# A helical minibinder for the macro domain of avian infectious bronchitis virus

A lysine on a surface loop marks one edge of the site examined here, on the macro domain of replicase polyprotein 1ab from avian infectious bronchitis virus. Beside the loop lie helices bearing both nonpolar and charged side chains. The structures and binding effects described below were predicted by computation, not measured in a laboratory.

Target sequence: VKPATCEKPKFLEYKTCVGDLTVVIAKALDEFKEFCIVNAANEHMTHGSGVAKAIADFCGLDFVEYCEDYVKKHGPQQRLVTPSFVKGIQCVNNVVGPRHGDNNLHEKLVAAYKNVLVDGVVNYVVPVLSLGIFGVDFKMSIDAMREAFEGCTIRVLLFSLSQEHIDYFDVTCKQKT

Starting binder, 65 residues: SKLTEEERFELRRNRNAMRFALRATDLLRREGDEDPEEQARILANLGEQFDEALPDYERLMRKAQ

Co-folded model of the target and the binder:
């Protein structure tokens, strides 16, 4: 029997996964009863590469059309929580991180990771934000994540295709409260 | 009879969950395994999640006819 993880933890908990979206979702379904998938999105919610493309492929056309219609109506977004179009997934939170060359990268990364949090959600599958075409250093992103989530009573499954990213987290960003 | 908007949404949510379970199973079996006990548990859980989505999917497919 898999553990029930809907209960709020006493302190911030991290787990990690080296793998693509399919692998991390399979692991999350085993680890959590309910969870939010965080998407590394752009402000136009055009999910064309990297984690965003994988999430769009996972969720299907309904997700893509929902995001497209929302942005057409409301303009560019820094954060967009969508319903899940896949049973077993609580929601998708589309969060926009900064790009290389942006001023105040650390502050913007911290703000982006704070935008991950959704009222009523305890368990999160979280990518390293601002990688890929956004071009930000993974160490900066991971350090900002730790700062942003400090003091939160949530569970995070951090994932990356790169073992190096996960090794960095494991060595420098210990799960402690 | 025809499905409502909510029922069509539910149908697609169950179909997508079943599709994911099959694709993830295929991927995990092809890629080898560093932790066979964890893989076996994850594969079993994917099968259970497919089985949990199937009854609602079949019920809604029958209603749609």
């Amino acid at each position: 029997v898999k553990p029930a993880t809907c209960e709020k933890p006493k302190f911030l908990e991290y787990k990690t996964c080296v793998g693509d979206l399919t692998v991390v979702i399979a692991k999350a379904l085993d680890e959590f009863k309910e969870f939010c998938i965080v998407n590394a999105a752009n402000e136009h919610m055009t999910h064309g590469s990297g984690v965003a493309k994988a999430i769009a492929d996972f969720c299907g056309l309904d997700f893509v059309e929902y995001c497209e219609d929302y942005v057409k109506k409301h303009g560019p977004q820094q954060r967009l929580v969508t319903p899940s179009f896949v049973k077993g997934i609580q929601c998708v939170n589309n969060v926009v991180g900064p790009r290389h060359g942006d001023n105040n990268l650390h502050e913007k990364l911290v703000a982006a990771y704070k935008n991950v949090l959704v009222d009523g959600v305890v368990n999160y599958v979280v990518p390293v934000l601002s990688l890929g075409i956004f071009g930000v250093d993974f160490k900066m992103s991971i350090d900002a994540m730790r700062e942003a989530f400090e003091g939160c009573t949530i569970r995070v499954l951090l994932f990356s295709l790169s073992q190096e990213h996960i090794d960095y987290f494991d060595v420098t960003c210990k799960q402690k409260t | 009879s025809k499905l409502t908007e909510e029922e069509r949404f539910e149908l697609r949510r169950n179909r997508n969950a079943m599709r994911f379970a099959l694709r993830a199973t295929d991927l995990l079996r092809r890629e080898g395994d560093e932790d066979p006990e964890e893989q076996a548990r994850i594969l079993a859980n994917l099968g259970e999640q497919f089985d949990e989505a199937l009854p609602d999917y079949e019920r809604l497919m029958r209603k749609a006819q």

In the starting model, binder helix 1 ran along the target loop containing F85, V86 and that lysine, K87. It also placed binder F20 against target T22, I25, L29 and F58. Binder helix 2 crossed target A26, K27, L29 and D30. Each variant was built on the reference, meaning the best design so far, and compared with it.

## N14H/R41P

Introducing N14H/R41P into the binder sharply lowered its predicted affinity. Binder N14 had only grazed target K87, whereas R41 in helix 2 had formed a salt bridge with target D30. The variant could not be placed reliably on the target, so its contacts were unknown. Proline lacks both arginine's charge and the backbone NH that a helix needs, which offered a plausible cause, although H14 may have contributed.

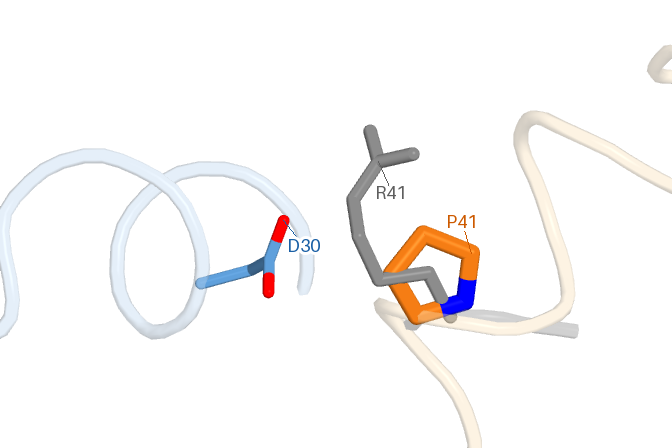
R41P near target D30, with the old side chain in gray, the new one in orange and target residues in blue. Here and below, any dashes link polar atoms that lie close in one sampled model; the text follows the consensus of the predictions, so the two can differ.

## F20W/A53S

For the F20W/A53S variant, the interface was predicted to bind much worse. Binder W20 kept the partners of F20 and added target A26, while position 53 in helix 2 still only brushed target K87. Elsewhere, binder L46 and Q49 lost contact with target A26 and L29, and binder R13 lost its hydrogen bond to the backbone of target S84. The larger ring may have fitted only by displacing its neighbors.

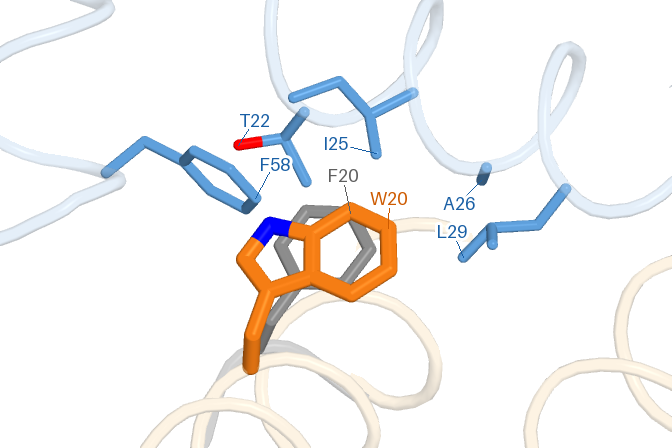
F20W among target T22, I25, A26, L29 and F58.

## F9V/R13L

The modeled complex suggested that F9V/R13L greatly loosened binding. Binder F9 had rested against target F85, which the shorter valine no longer reached consistently. Binder L13 still touched F85, but lacked the arginine's hydrogen bond to target S84 and its contacts with K87, including a bond between the two backbones. The salt bridge from binder E38 to target K27 also disappeared. Together the replacements seemed to loosen the hold of helix 1 on the loop.

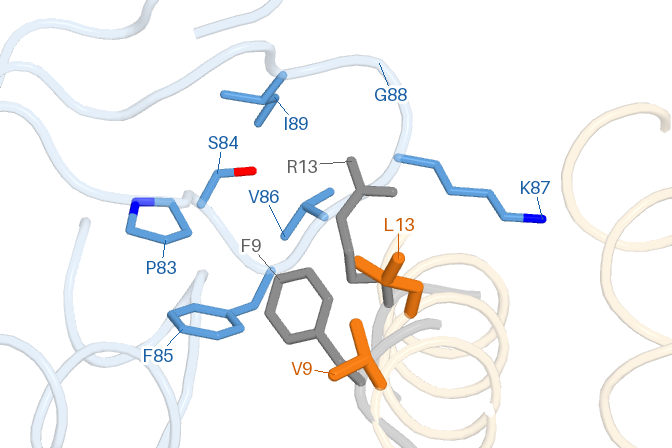
F9V and R13L beside the target loop from P83 to I89.

## R13A/N45S

Introducing R13A/N45S raised the binder's predicted affinity. Binder A13 gave up the arginine's contacts with target S84 and F85, but lay against V86 and kept the backbone hydrogen bond to K87. In helix 2, binder S45 added a hydrogen bond to target D30, which N45 had merely touched. A small side chain may let helix 1 settle against the loop, and a hydroxyl suits a carboxylate, but the two effects could not be separated. This variant became the reference.

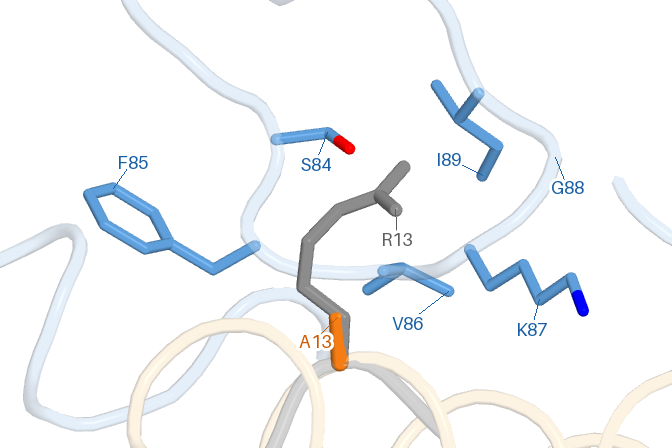
R13A beside the target loop, including S84, F85, V86 and K87.

## F20L/E38A

For the F20L/E38A variant, computed binding was worse. In the reference, binder F20 spanned target T22, I25, A26, L29 and F58, whereas leucine reached only I25 and F58. Binder A38 lost the salt bridge to target K27, although it also removed a negative charge from near target E31. Either the reduced nonpolar coverage or the missing ion pair could have accounted for the decline.

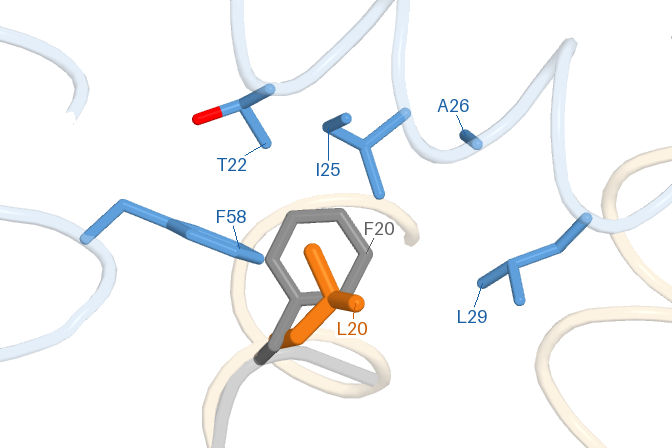
F20L among target T22, I25, A26, L29 and F58.

## A24H/E52Y

Modeling suggested that A24H/E52Y loosened binding severely. Binder A24 in helix 1 had made only glancing contact with target T22 and A26, as had E52 in helix 2 with target K87. No dependable complex emerged for the variant. A bulky ring may have lacked room at either position, but the earlier contacts did not explain so large a loss.

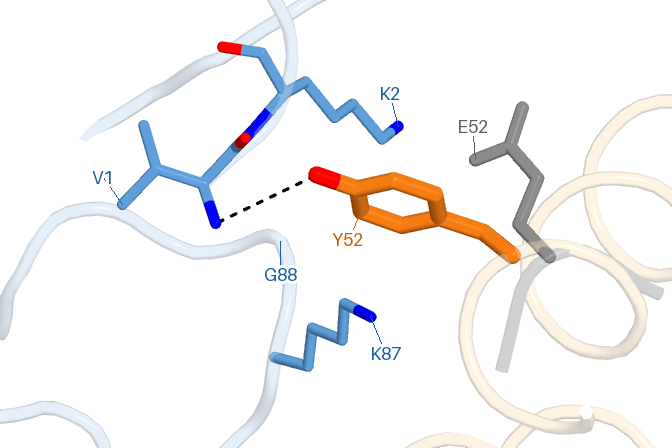
E52Y near target V1, K2, K87 and G88.

## N16V/R41N

Introducing N16V/R41N lowered predicted affinity by a wide margin and left the binder's placement uncertain. Binder N16 had touched target V86 and hydrogen-bonded to the backbone of F85, a bond that a valine side chain cannot make. Asparagine at position 41 likewise could not reproduce the salt bridge to target D30. Either missing polar interaction might have mattered.

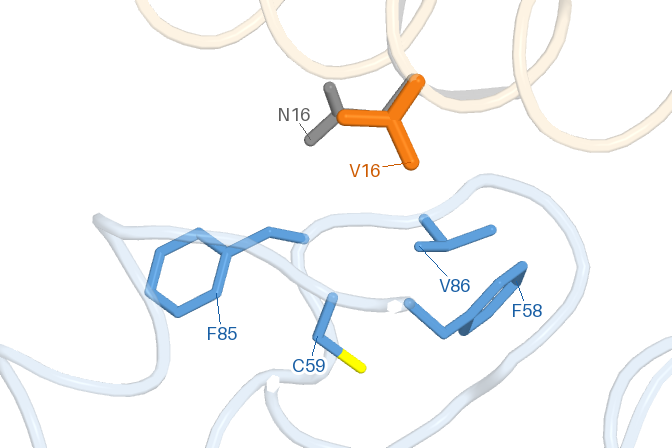
N16V near target F58, C59, F85 and V86.

## I42V/Q49A

For the I42V/Q49A variant, the interface was predicted to bind about as well as before. Binder V42 retained target A26 and D30 but lost K27. Binder Q49, also in helix 2, had lain against target L29 and hydrogen-bonded to the backbone of K87, whereas alanine only skimmed L29. The salt bridge from binder R41 to target D30 vanished too, so these interactions appeared dispensable in this setting. The reference remained R13A/N45S.

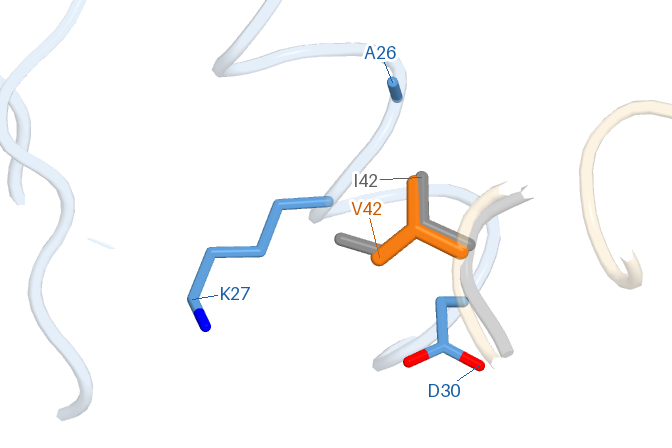
I42V beside target A26, K27 and D30.

## N14S/F20M

The model suggested that N14S/F20M loosened binding greatly. Binder S14, like the asparagine, scarcely met target K87. Binder M20 held target L29 and F58 but let go of T22, I25 and A26. A flexible, narrow methionine was probably a poor substitute for a flat ring on this broad patch, although the serine's share was unknown.

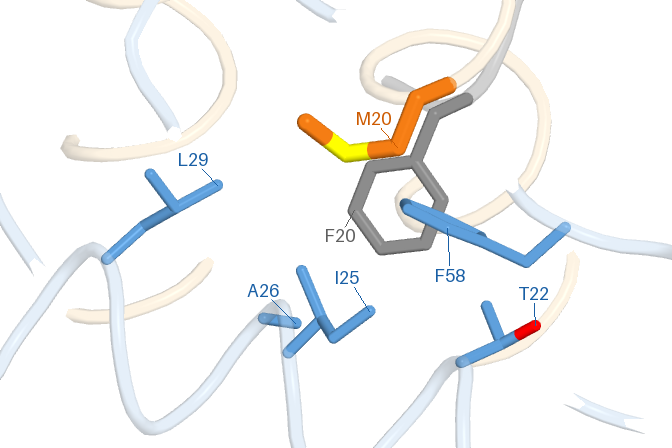
F20M among target T22, I25, A26, L29 and F58.

## A17M/Q49A

Introducing A17M/Q49A raised predicted affinity. Binder A17 had touched only target K87, but methionine extended to L29, V86 and I89 as well, spanning the target's helix and loop. Binder N14 now lay against target K87, and binder N16 gained a hydrogen bond to the backbone of target C59. A49 again gave up the glutamine's interactions.

Because Q49A had been part of a neutral pair earlier, the new nonpolar packing was the likelier explanation, though A17M was never tested alone. Both replacements joined R13A/N45S in the new reference.

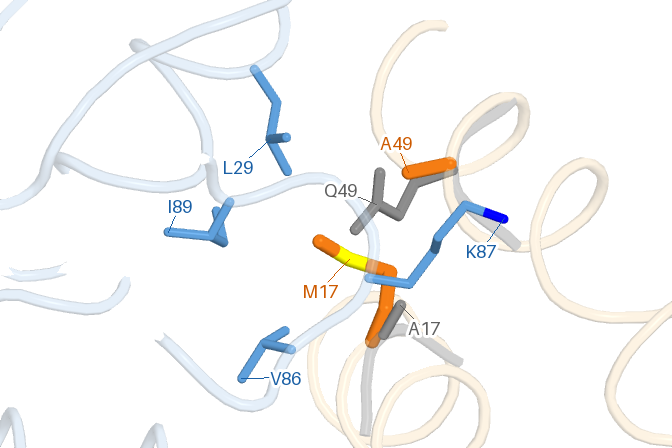
A17M and Q49A with target L29, V86, K87 and I89.

## M17E/S45N

For the M17E/S45N variant, predicted binding was far worse, and no trustworthy arrangement of the complex was found. Binder M17 had sat among target L29, V86, K87 and I89, while S45 had hydrogen-bonded to target D30. Despite the nearby lysine, a glutamate at 17 would probably have paid heavily for shedding water in such nonpolar surroundings. The return to asparagine at 45 may have added to the loss.

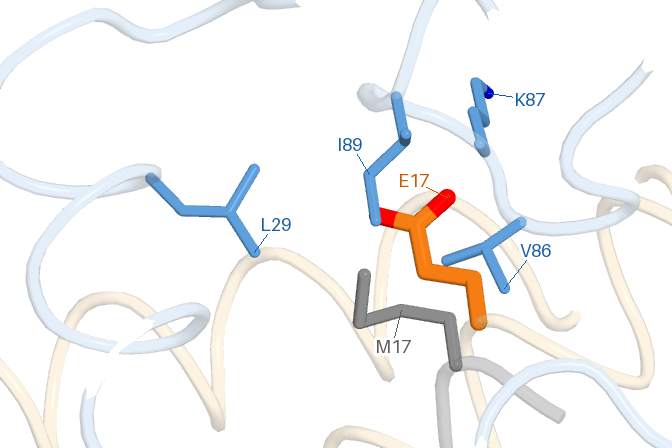
M17E among target L29, V86, K87 and I89.

## M17L/I42V

The modeled complex suggested that M17L/I42V loosened binding. Binder L17 kept target L29, V86 and K87 but fell short of I89, and V42 again lost target K27. The contacts of binder N14 with target K87 and of binder N16 with target C59 also lapsed. Since I42V had appeared in a neutral variant, the result hinted that methionine's reach mattered as well as its nonpolar character.

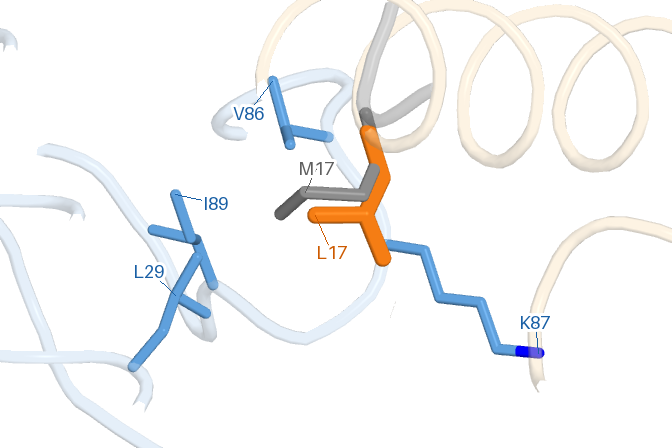
M17L among target L29, V86, K87 and I89.

## N14F/M17A

Introducing N14F/M17A sharply lowered predicted affinity. Binder A17 was left with only target K87, and F14, for all its size, made less contact with that lysine than asparagine had. Binder D56 also lost its salt bridge to K87. The ring apparently did nothing to offset the packing lost with the methionine, and may have disturbed the lysine's surroundings.

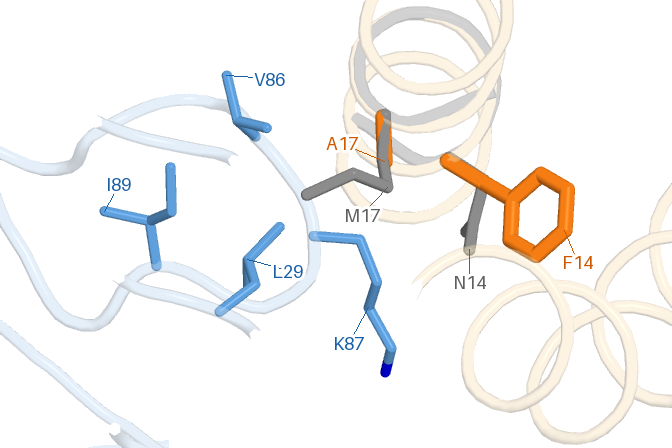
N14F and M17A with target L29, V86, K87 and I89.

## R12Q/S45N

For the R12Q/S45N variant, the computed interface bound worse. Binder R12 had formed a salt bridge with target D62, which the neutral glutamine hardly reached, and binder R8 took over the pairing. Binder N45 preserved the hydrogen bond to target D30, showing that this bond did not require serine. R8 may have been an imperfect substitute for R12, but a cost from the larger residue at 45 could not be excluded.

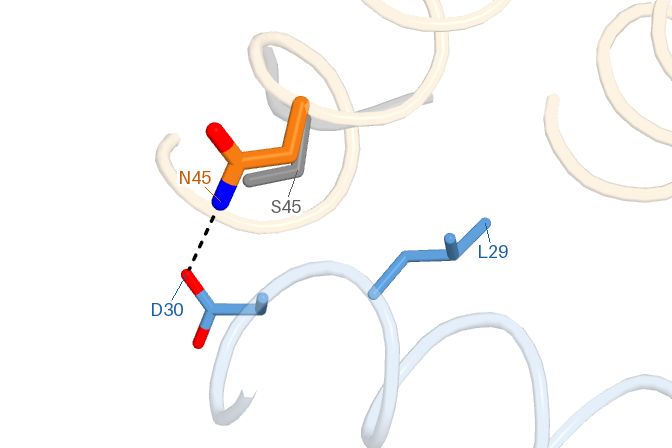
S45N beside target L29 and D30.

## R19K/F20Q

Modeling suggested that R19K/F20Q loosened binding. Neither arginine nor lysine at binder position 19 had a lasting target contact. Binder Q20 touched target F58 and hydrogen-bonded to its backbone, but abandoned T22, I25, A26 and L29. Binder R23 gained a hydrogen bond to target T22, while M17 lost target I89. The new polar bonds seemed to repay only part of the lost packing.

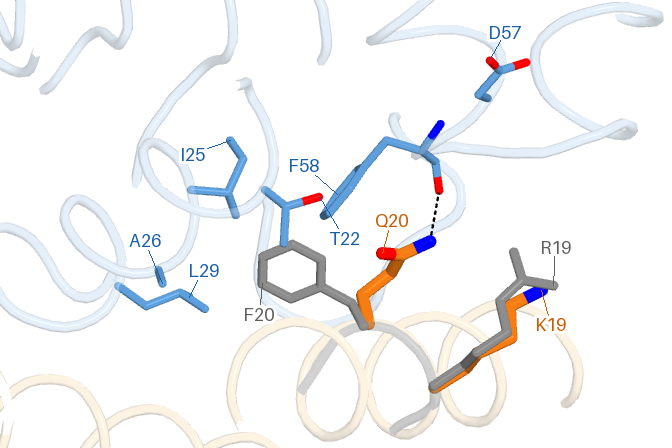
R19K and F20Q near target T22, I25, A26, L29, D57 and F58.

## A13E/I42K

Introducing A13E/I42K lowered predicted affinity. Binder E13 kept the backbone hydrogen bond and added packing with target F85 and K87, but formed no salt bridge with the lysine. Binder K42 lost target D30 and set a positive charge beside target K27. Meanwhile binder N16, M17 and F20 lost target C59, I89 and L29, respectively, suggesting that helix 1 had shifted.

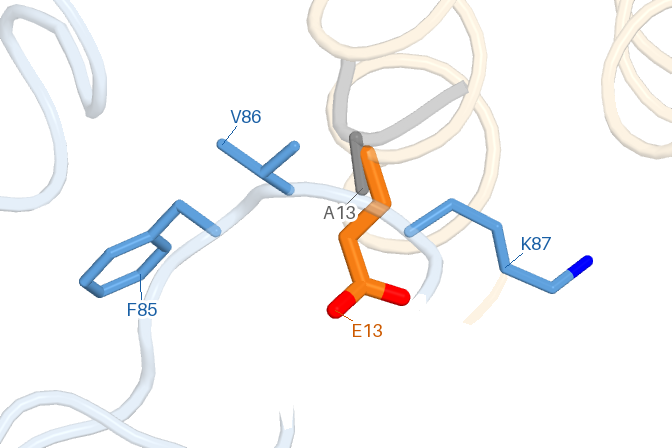
A13E beside target F85, V86 and K87.

## A13H/I42A

For the A13H/I42A variant, the interface was predicted to bind far worse. Binder H13 added packing with target F85 and K87 and a hydrogen bond to the F85 backbone, yet binder N16 and M17 again lost target C59 and I89. Binder A42 retained only a faint contact with target A26. Added bulk at 13 may have unseated helix 1, while truncation at 42 removed support from helix 2.

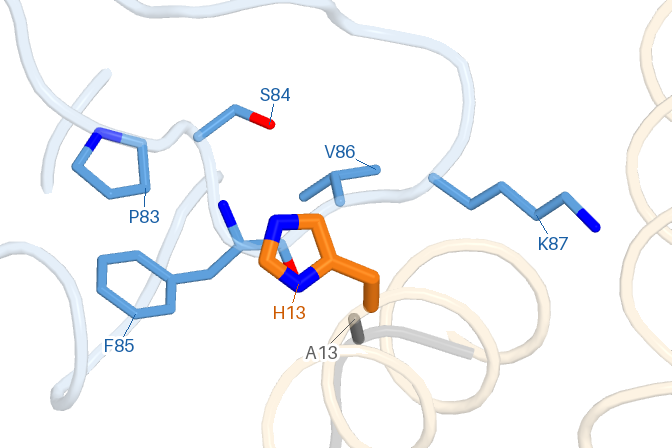
A13H beside the target loop from P83 to K87.

## R13A/A17M/N45S/Q49A

The best design carried R13A/A17M/N45S/Q49A. It was predicted to bind far better than the starting binder, and its interface was modeled with confidence.

Final binder: SKLTEEERFELRANRNMMRFALRATDLLRREGDEDPEEQARILASLGEAFDEALPDYERLMRKAQ

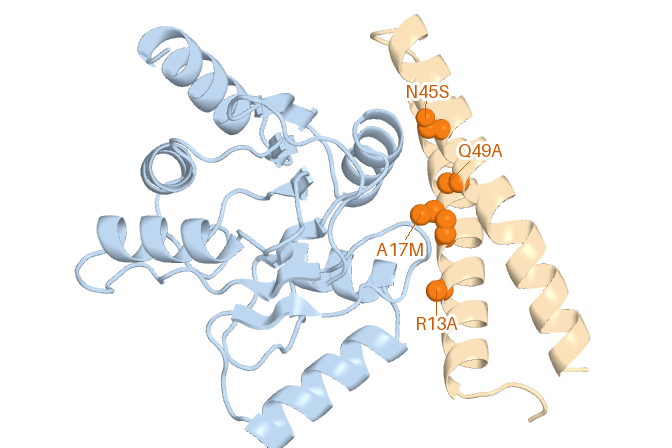
The final complex, with the target in pale blue, the binder in pale orange and the side chains that differ from the start as orange spheres.

## What the predictions favored

The core of the interface lay in binder helix 1. The predictions favored phenylalanine at 20, covering target T22, I25, A26, L29 and F58, and a long, flexible, nonpolar methionine at 17, reaching target L29, V86, K87 and I89. They favored a small alanine at 13, where the backbone bonded to target K87, and asparagine at 16, whose amide bonded to the backbones of target C59 and F85. Binder F9 stayed against target F85.

In helix 2, the favored residues were a branched nonpolar side chain at 42, over target A26, and serine at 45, facing target D30. Position 49 tolerated alanine. Complementary charges ringed the site, with binder R12, E38, R41 and D56 pairing with target D62, K27, D30 and K87, respectively, although the R41 bridge was lost once without evident cost.

The predictions argued against replacing F20 or M17, enlarging position 13, putting lysine or alanine at 42, placing proline in helix 2, and adding rings at positions that only skirted the target. Because replacements were made in pairs, each preference remained an inference. Across the variants, extra contacts at one position were a poor guide when neighboring residues lost theirs.